# A minibinder against an Autographiviridae lysozyme

The target is a lysozyme from the Autographiviridae, possibly just one domain of the protein, and the binder is a 70-residue helical miniprotein. All structures and effects described here come from computation, and none from experiment.

Target sequence: MDNNYRARTDFIVVHSTKTKSNQDLNAKDITLLHRKEGFFHNAFHFIIKRDGTIEEGRPEDMSGAILPINQPLITNQNSIAIALVGGLADDGKSLDTNFTYLQYASLRELVKRLKKKYKVEVVGCRNAINSKSCMSFDVLSIVD

Starting binder sequence: QQLPEEFSENVLKELLNQFGGDDELVELIKKARKFFTEEVFYQLMEFVEDPDEESQEEMKRFLRKLLENQ

The two are predicted to dock like this:
């Protein structure tokens, strides 16, 4: 138990599920998909469905798992992962910022709530891990 | 049946998050990683879902046995 708790929470990292706009996933769906990818728990702490519903996945105080090993600054041990359902274009290959207005509103509210509890900086997935597998998404323009 | 590299990395991340404070277990996990199969993955999940001191020792025995059979 104690080994799996974050010692500190310094960052919120915003990810997408990389799914099409016509695919809405809930936290249970993502947990099952993540098990097939080698995760023991949902790799995201919070999931924002396409209708703006916020669901909990990975327990909030648990260390994350979605970031790579040996991150220099933003790590699984100091960050919370929020996933927006979406982010994949209709071609199933290209990344696309196809999130809904309701998802943006929920993201703002969730970040506001978490900032009352933690002293965090909010970053996008690309800024956290600098990978083309992450969407280039100006998350600060949404939550600032 | 060996698992894709990305899959085994995610398994490793989960194990290190849970057990990173036990140096012996960490070393066993790192050595055994290349032998992680789907069957091994499900066994490892059992140790993670109800972790206690006995489960950690049982995991060490499991990993030692896995390495010995190589």
């Amino acid at each position: 138990m104690d080994n799996n708790y974050r010692a500190r929470t310094d960052f919120i990292v915003v990810h997408s599920t990389k799914t099409k706009s016509n695919q809405d996933l809930n936290a249970k769906d993502i947990t099952l998909l993540h098990r097939k990818e080698g995760f023991f728990h949902n790799a995201f702490h919070f999931i924002i469905k396409r209708d703006g519903t916020i669901e909990e996945g990975r327990p909030e105080d648990m260390s994350g798992a979605i970031l790579p090993i040996n991150q220099p600054l933003i790590t699984n041990q100091n960050s919370i992962a929020i996933a927006l359902v979406g982010g994949l274009a209709d071609d199933g290959k290209s990344l696309d910022t196809n999130f809904t207005y309701l998802q943006y509103a929920s993201l703002r509210e969730l970040v506001k709530r978490l900032k009352k509890k933690y002293k965090v900086e909010v970053v996008g997935c690309r800024n956290a891990i600098n990978s083309k597998s992450c969407m280039s998404f100006d998350v600060l323009s949404i939550v600032d | 049946q060996q698992l894709p590299e990305e899959f085994s990395e995610n398994v490793l991340k989960e194990l290190l998050n849970q057990f990173g404070g036990d140096d012996e277990l960490v070393e066993l996990i790192k050595k055994a990683r290349k032998f992680f199969t789907e069957e091994v993955f499900y066994q490892l999940m059992e140790f993670v879902e109800d972790p206690d001191e006995e489960s950690q020792e049982e995991m060490k025995r499991f990993l030692r046995k896995l390495l010995e059979n190589q």

The starting design lays helix 1 across the target's Gly38–His41 and Gly64–Ile69 loops. Along this helix, Phe7 rests on the target's Lys36, Glu37 and Gly38, while Asn10, Val11, Lys13, Glu14 and Asn17 form hydrogen bonds with the target's backbone. Glu14 also makes a salt bridge with the target's Arg58. From helix 3, Phe41, Met45 and Val48 meet the target's Phe40.

Each trial edits the binder and is compared with the parent sequence, the best design up to that point.

## Helices 1 and 3 and the binder's loops

Trial 1 combines Lys13→Glu with Met45→Asn, and predicted binding is weaker. In the parent sequence, Lys13 hydrogen-bonds to the backbone of the target's Ala65 and Leu67, and Met45 lies against the target's Arg35 and Phe40. The variant cannot be placed reliably on the target. Glutamate cannot donate to backbone carbonyls as lysine can, and asparagine offers less nonpolar surface than methionine, so either edit could be responsible.

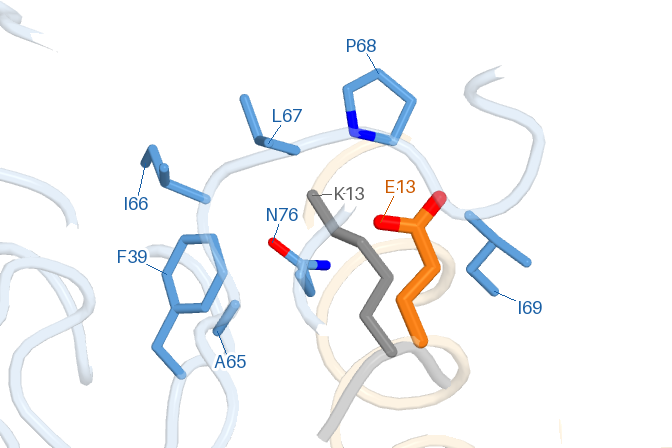
Lys13→Glu near the target's Ala65, Leu67 and Ile69, with the old side chain gray, the new one orange and target residues blue, as in the other close-ups. Here and below, any dashes link polar atoms that lie close in one sampled model; the text follows the consensus of the predictions, so the two can differ.

In trial 2, Asn17→Arg leaves predicted binding about the same. Asparagine's hydrogen bonds to the target's Gly64 backbone and Gln77 give way to contact with its Ser63, and the new positive charge sits close to its Arg58. Elsewhere, the binder's Phe41 and Leu44 gain packing while Glu14 loses its backbone hydrogen bonds. The changes may cancel out, and the edit is not kept.

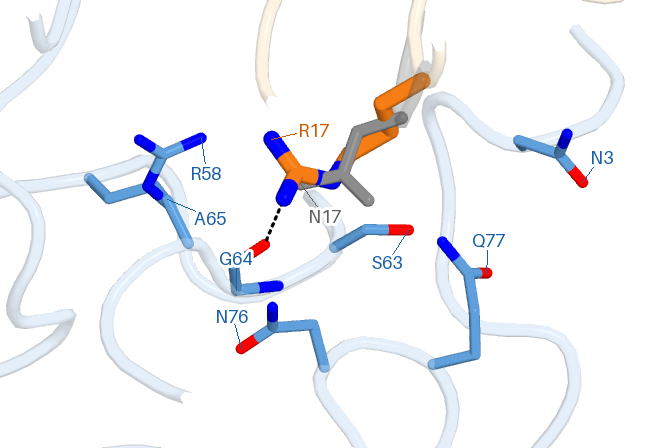
Asn17→Arg beside the target's Arg58, Ser63, Gly64 and Gln77.

Gly21→Thr and Val48→Ser, in trial 3, make no appreciable difference to predicted binding. Position 21 only grazes the target's Asn3 with either residue, and Ser48 still touches the target's Phe40. Position 48 therefore seems to tolerate a small polar side chain. The parent sequence stays.

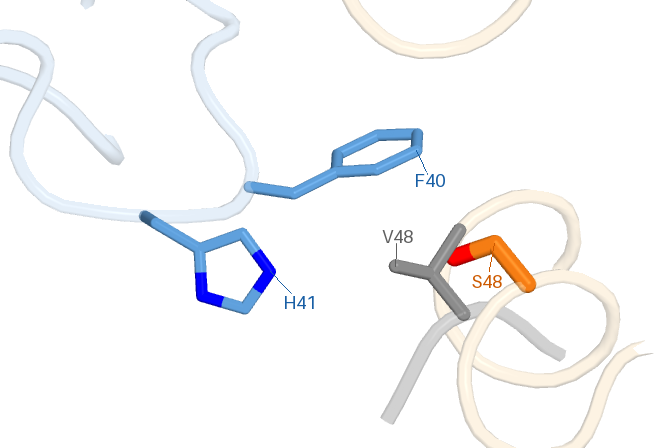
Val48→Ser beside the target's Phe40 and His41.

With Pro51→Leu in trial 4, the design is far less likely to bind, by the model. Pro51 lies in a loop without lasting contact with the target, yet the variant has no dependable binding position. Proline restricts the backbone and might help shape this loop, but the contacts do not explain the result.

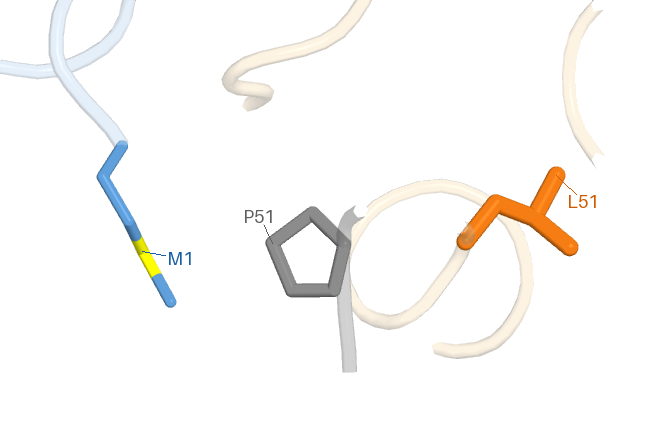
Pro51→Leu near the target's Met1, with the variant overlaid on the parent's pose.

## The end of helix 1

Trial 5 makes Leu15→Ala and Phe62→Ala, which together are predicted to strengthen binding. Leu15 sits against the target's Phe40, whereas Ala15 hardly reaches it. Position 62, in helix 4, has no consistent target contact before or after. The binder's Val11 also leaves that ring, but its Phe19 now meets it, and Phe41 and Glu14 gain contact with the target's Arg35 and Ala65, respectively. Removing bulk may let the surfaces settle differently, though neither edit can be credited alone. Both enter the parent sequence.

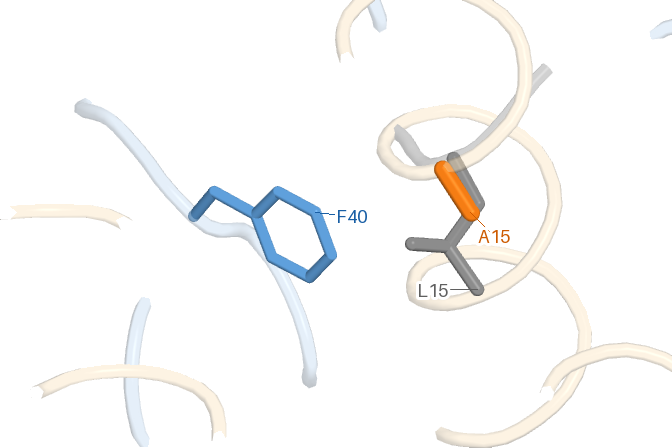
Leu15→Ala beside the target's Phe40.

In trial 6, Gln18→Tyr gives stronger predicted binding. Glutamine touches the target's Asn4 and hydrogen-bonds to its His41, while tyrosine lies against its Phe40 and Met62. An aromatic ring suits such nonpolar neighbours, and this packing apparently outweighs the lost hydrogen bonds, which include those from the binder's Glu14 and Asn17 to the target's His41 and Gln77. Tyr18 is carried forward.

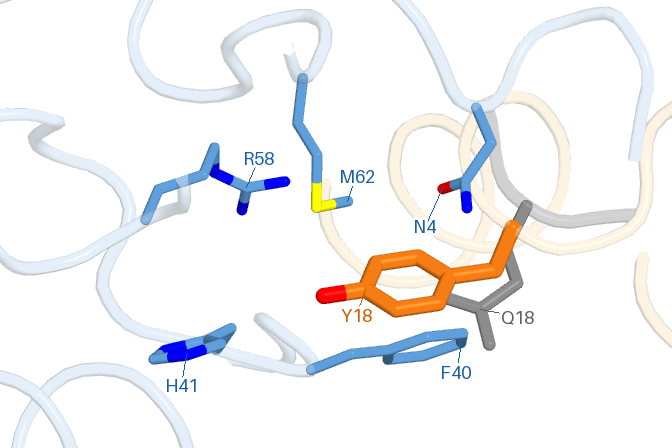
Gln18→Tyr among the target's Asn4, Phe40, His41 and Met62.

Asn17→Ile and Gly20→Pro, in trial 7, make the design more likely to bind, by the model. Position 17 trades hydrogen bonds with the backbone of the target's Asn4 and Gly64 for packing against its Asn4 and Ser63. Pro20 rests on the target's Asn3, which glycine only brushes, and may also stiffen the loop after helix 1. Their separate contributions are unknown, and both join the parent sequence.

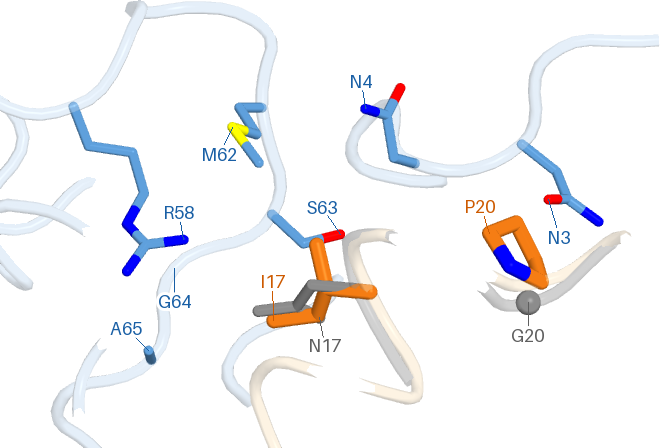
Asn17→Ile and Gly20→Pro near the target's Asn3, Asn4, Ser63 and Gly64.

## The flanks of the interface

Trial 8 pairs Phe7→Val with Pro51→Tyr, and predicted binding weakens. Phe7 spans the target's Lys36, Glu37 and Gly38, but the smaller valine reaches only Glu37. The binder's Phe41 also loses the target's Phe40. Lost packing is a plausible cause, although Tyr51 may contribute despite making no regular contact, since position 51 proves sensitive in trial 4.

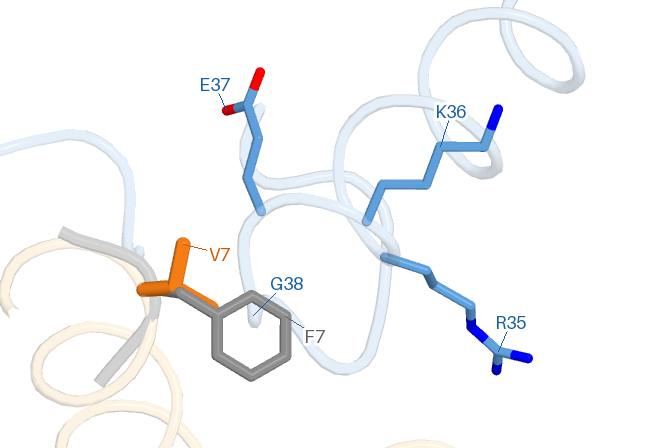
Phe7→Val beside the target's Lys36, Glu37 and Gly38.

Predicted binding with Lys13→Gln, in trial 9, is essentially unchanged. Glutamine keeps the hydrogen bond to the target's Ala65 backbone and the contact with its Ile69, and exchanges the bond to its Leu67 for one to its Asn76. This suggests that donating hydrogen bonds matters more here than carrying a positive charge. The parent sequence keeps Lys13.

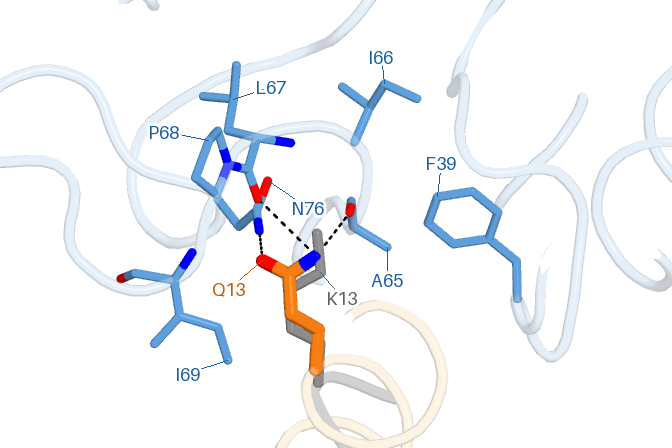
Lys13→Gln near the target's Ala65, Leu67, Ile69 and Asn76.

## Around the target's Phe40 and Arg58

In trial 10, Tyr18→Val and Phe41→Asn are predicted to weaken binding greatly. Val18 still touches the target's Phe40 but falls short of its Met62. Phe41 covers the target's Arg35, Gly38 and Phe40, whereas Asn41 merely skims its Arg35 and Lys36. The binder's Leu44 loses the target's Phe40 as well. Removing both aromatic rings probably leaves this nonpolar patch poorly covered.

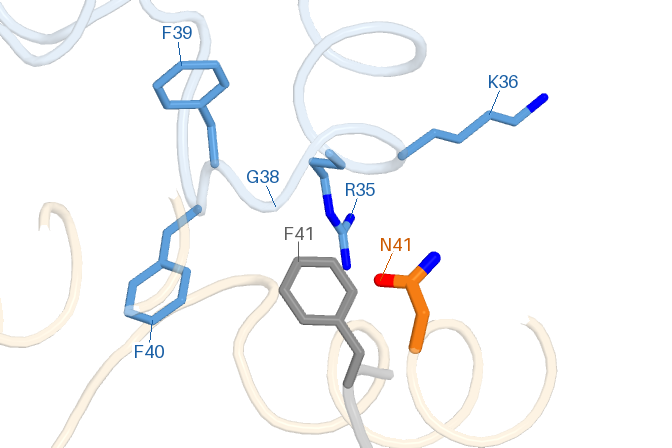
Phe41→Asn near the target's Arg35, Lys36, Gly38 and Phe40.

Trial 11 makes Glu14→Ala alone, and predicted binding is much weaker. Glu14 lies against the target's Phe39 and Phe40, hydrogen-bonds to the Phe40 backbone and pairs with the target's Arg58. A methyl group can supply neither polar interaction, and the model finds no convincing complex. The glutamate appears to anchor helix 1.

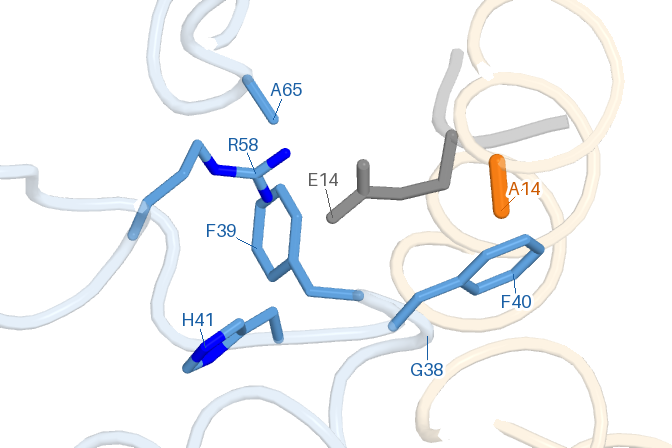
Glu14→Ala near the target's Phe39, Phe40 and Arg58, with the variant overlaid on the parent's pose.

Ile17→Leu and Tyr18→Met, in trial 12, leave the design much less likely to bind, by the model. Leu17 keeps the same target neighbours, Asn4 and Ser63. Met18 retains the target's Phe40 but, like valine, misses its Met62. That points to the loss of tyrosine's broad, rigid ring, though leucine's different shape could also matter.

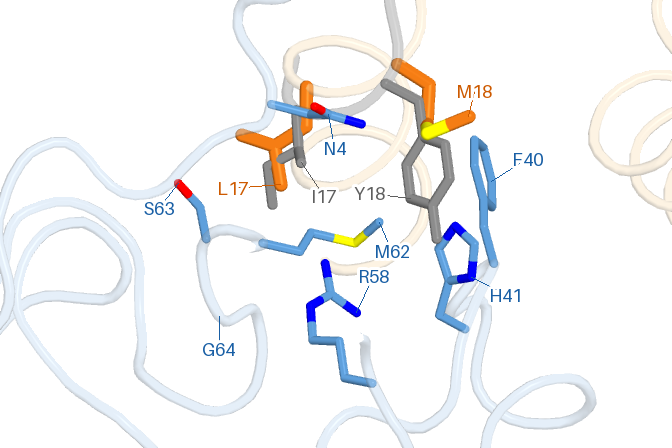
Ile17→Leu and Tyr18→Met near the target's Asn4, Phe40, Met62 and Ser63.

Trial 13 brings Val11→Pro and Phe41→Tyr, and predicted binding falls sharply. Pro11 still touches the target's Gly38, but valine's backbone hydrogen bond to it is gone, as expected for a residue without an amide hydrogen. Tyr41 gains hydrogen bonds to the backbone of the target's Arg35 and Phe39 but leaves its Phe40, as does the binder's Phe19. The new bonds evidently do not make up for these losses or for any distortion of helix 1 by proline.

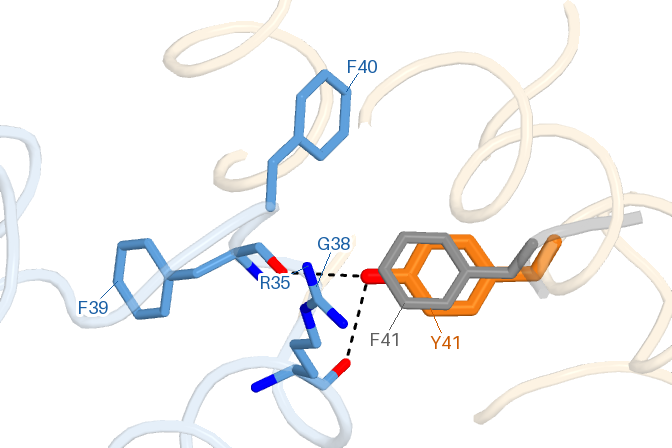
Phe41→Tyr beside the target's Arg35, Gly38, Phe39 and Phe40.

For Leu44→Ala in trial 14, predicted binding is far weaker. Leucine reaches the target's Phe40 and alanine does not. The binder's Phe41 also slips off that ring, and its Pro20 loses the target's Asn3. Leu44 thus seems both to touch the target and to support the surrounding fit.

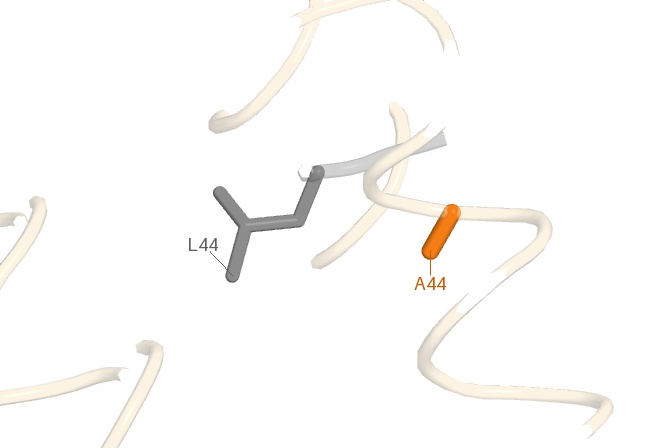
Leu44→Ala, with the old binder overlaid on the new pose and no target residue near enough to be drawn.

## Helix 1 along the target's loops

Asn10→Pro and Gly21→Pro, in trial 15, are predicted to weaken binding severely. Asn10 hydrogen-bonds to the backbone of the target's Glu37 and rests on its Gly38 and Phe39, while Gly21 has no persistent contact. The variant's placement is uncertain. Pro10 cannot make that bond and may bend the helix, and Pro21 could strain the following loop.

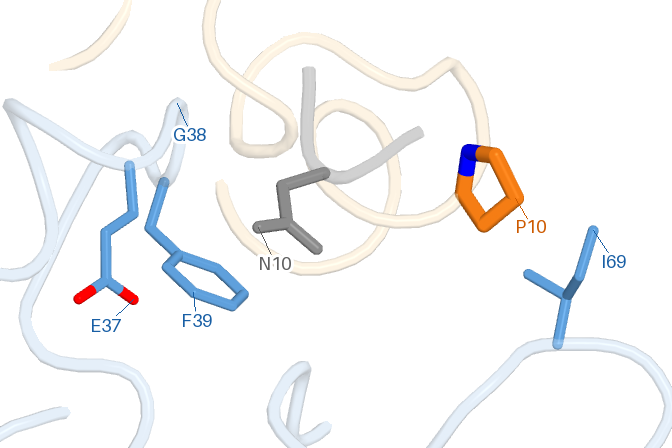
Asn10→Pro near the target's Glu37, Gly38 and Phe39, with the variant overlaid on the parent's pose.

With Glu14→Arg and Phe41→Trp in trial 16, binding is far less likely, by the model. No reliable complex emerges. Arginine would put a positive charge where glutamate pairs with the target's Arg58, and tryptophan might crowd the target's Arg35, Gly38 and Phe40. Given trial 11, losing Glu14 could be enough, so little can be inferred about tryptophan.

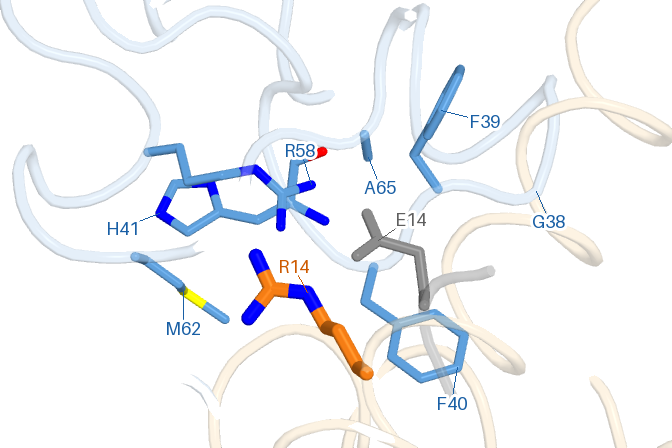
Glu14→Arg near the target's Phe40, His41 and Arg58, with the variant overlaid on the parent's pose.

Trial 17 combines Asn10→Gly with Val48→Ile, giving much weaker predicted binding. Again the binder has no well-defined position. Glycine removes the side chain that bonds to the target's Glu37 and tends to destabilize helices, while isoleucine adds only a little bulk beside the target's Phe40. Position 10 is the likelier cause, though it is never edited alone.

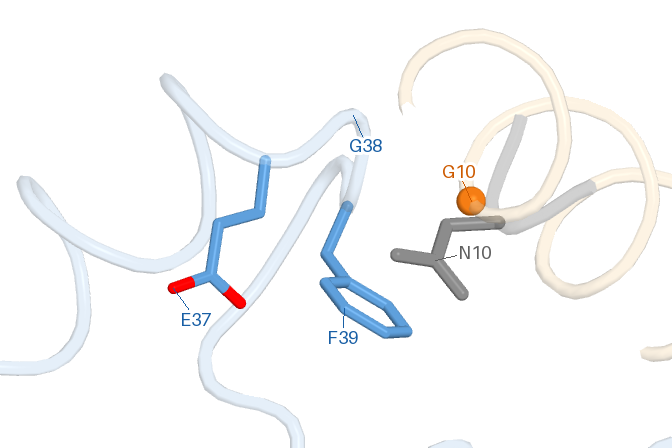
Asn10→Gly beside the target's Glu37, Gly38 and Phe39.

In trial 18, Lys13→Tyr and Tyr18→Asp bring a large drop in predicted binding. The model cannot settle on an arrangement for the pair of proteins. A rigid tyrosine may fit poorly where lysine reaches the backbone of the target's Ala65 and Leu67, and aspartate would put a charge against the target's nonpolar Phe40 and Met62.

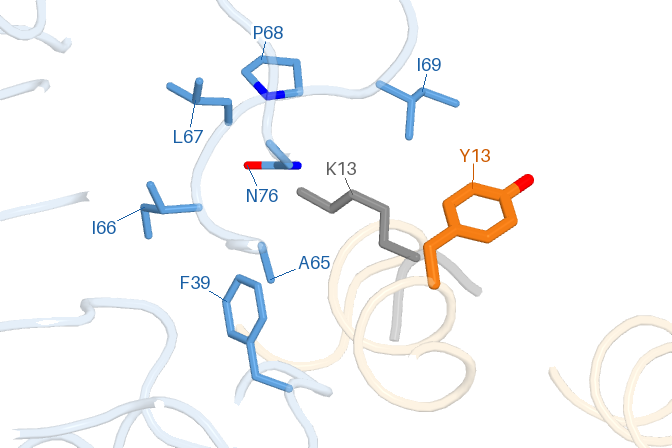
Lys13→Tyr near the target's Ala65, Leu67 and Ile69, with the variant overlaid on the parent's pose.

Phe7→Ala and Glu14→Ala, in trial 19, make predicted binding far weaker. They remove the ring covering the target's Lys36 to Gly38 and the carboxylate paired with its Arg58, and no credible complex results. Glu14→Ala does this by itself, so the added cost of Ala7 is unknown.

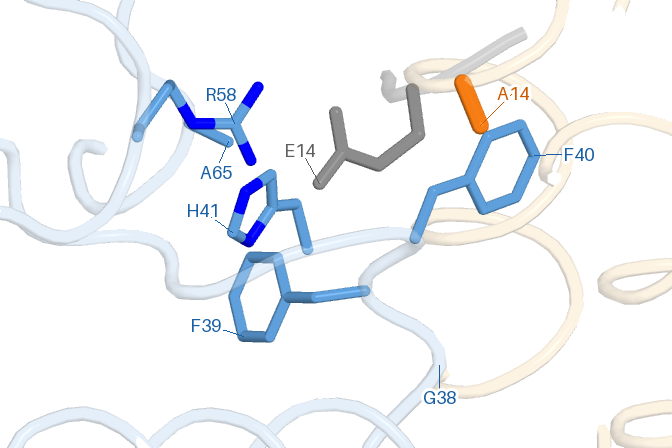
Glu14→Ala near the target's Phe39, Phe40 and Arg58, with the variant overlaid on the parent's pose.

## The resulting design

The best design comes from trial 7 and carries Leu15→Ala, Asn17→Ile, Gln18→Tyr, Gly20→Pro and Phe62→Ala. Its predicted binding is far stronger than that of the starting design, and the model is confident of its interface.

Final binder sequence: QQLPEEFSENVLKEALIYFPGDDELVELIKKARKFFTEEVFYQLMEFVEDPDEESQEEMKRALRKLLENQ

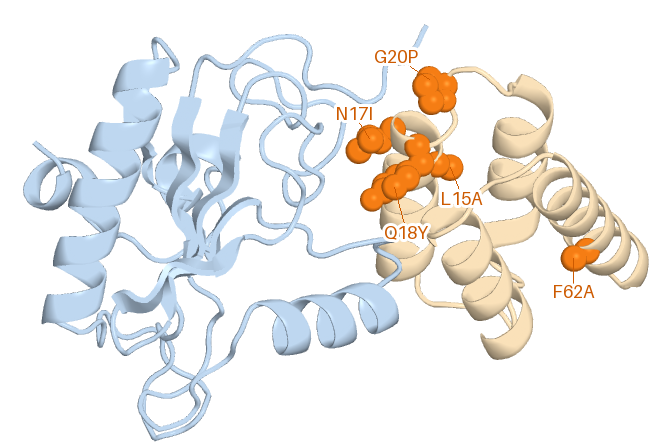
The whole final complex, with the target pale blue, the binder pale orange and side chains that differ from the start as orange spheres.

## What the target wants

The predictions favor nonpolar side chains gathered around the target's Phe40. The binder's Tyr18, Phe19, Phe41, Leu44, Met45 and Val48 provide this cover. Single edits support a leucine over alanine at position 44 and a tyrosine at 18, whose ring also reaches the target's Met62. Position 48 appears more forgiving, and a small residue at 15 is favored, at least alongside Ala62.

The main polar anchor is the binder's Glu14, facing the target's Arg58 and Phe40 backbone. The predictions also favor keeping the hydrogen bonds that Asn10, Val11 and Lys13 make to the target's backbone, with glutamine an acceptable substitute at 13. At the edges, the binder's Phe7, Ile17 and Pro20 add packing, and its Glu49 forms a salt bridge with the target's Arg35.

The clearest things to avoid are removing the acid at binder position 14, trimming Leu44 to alanine and replacing Pro51, even though it lies outside the contact surface. Paired edits also argue, less directly, against proline or glycine at 10, proline at 11, an acid or aromatic ring at 13, a non-aromatic residue at 18 and a polar one at 41.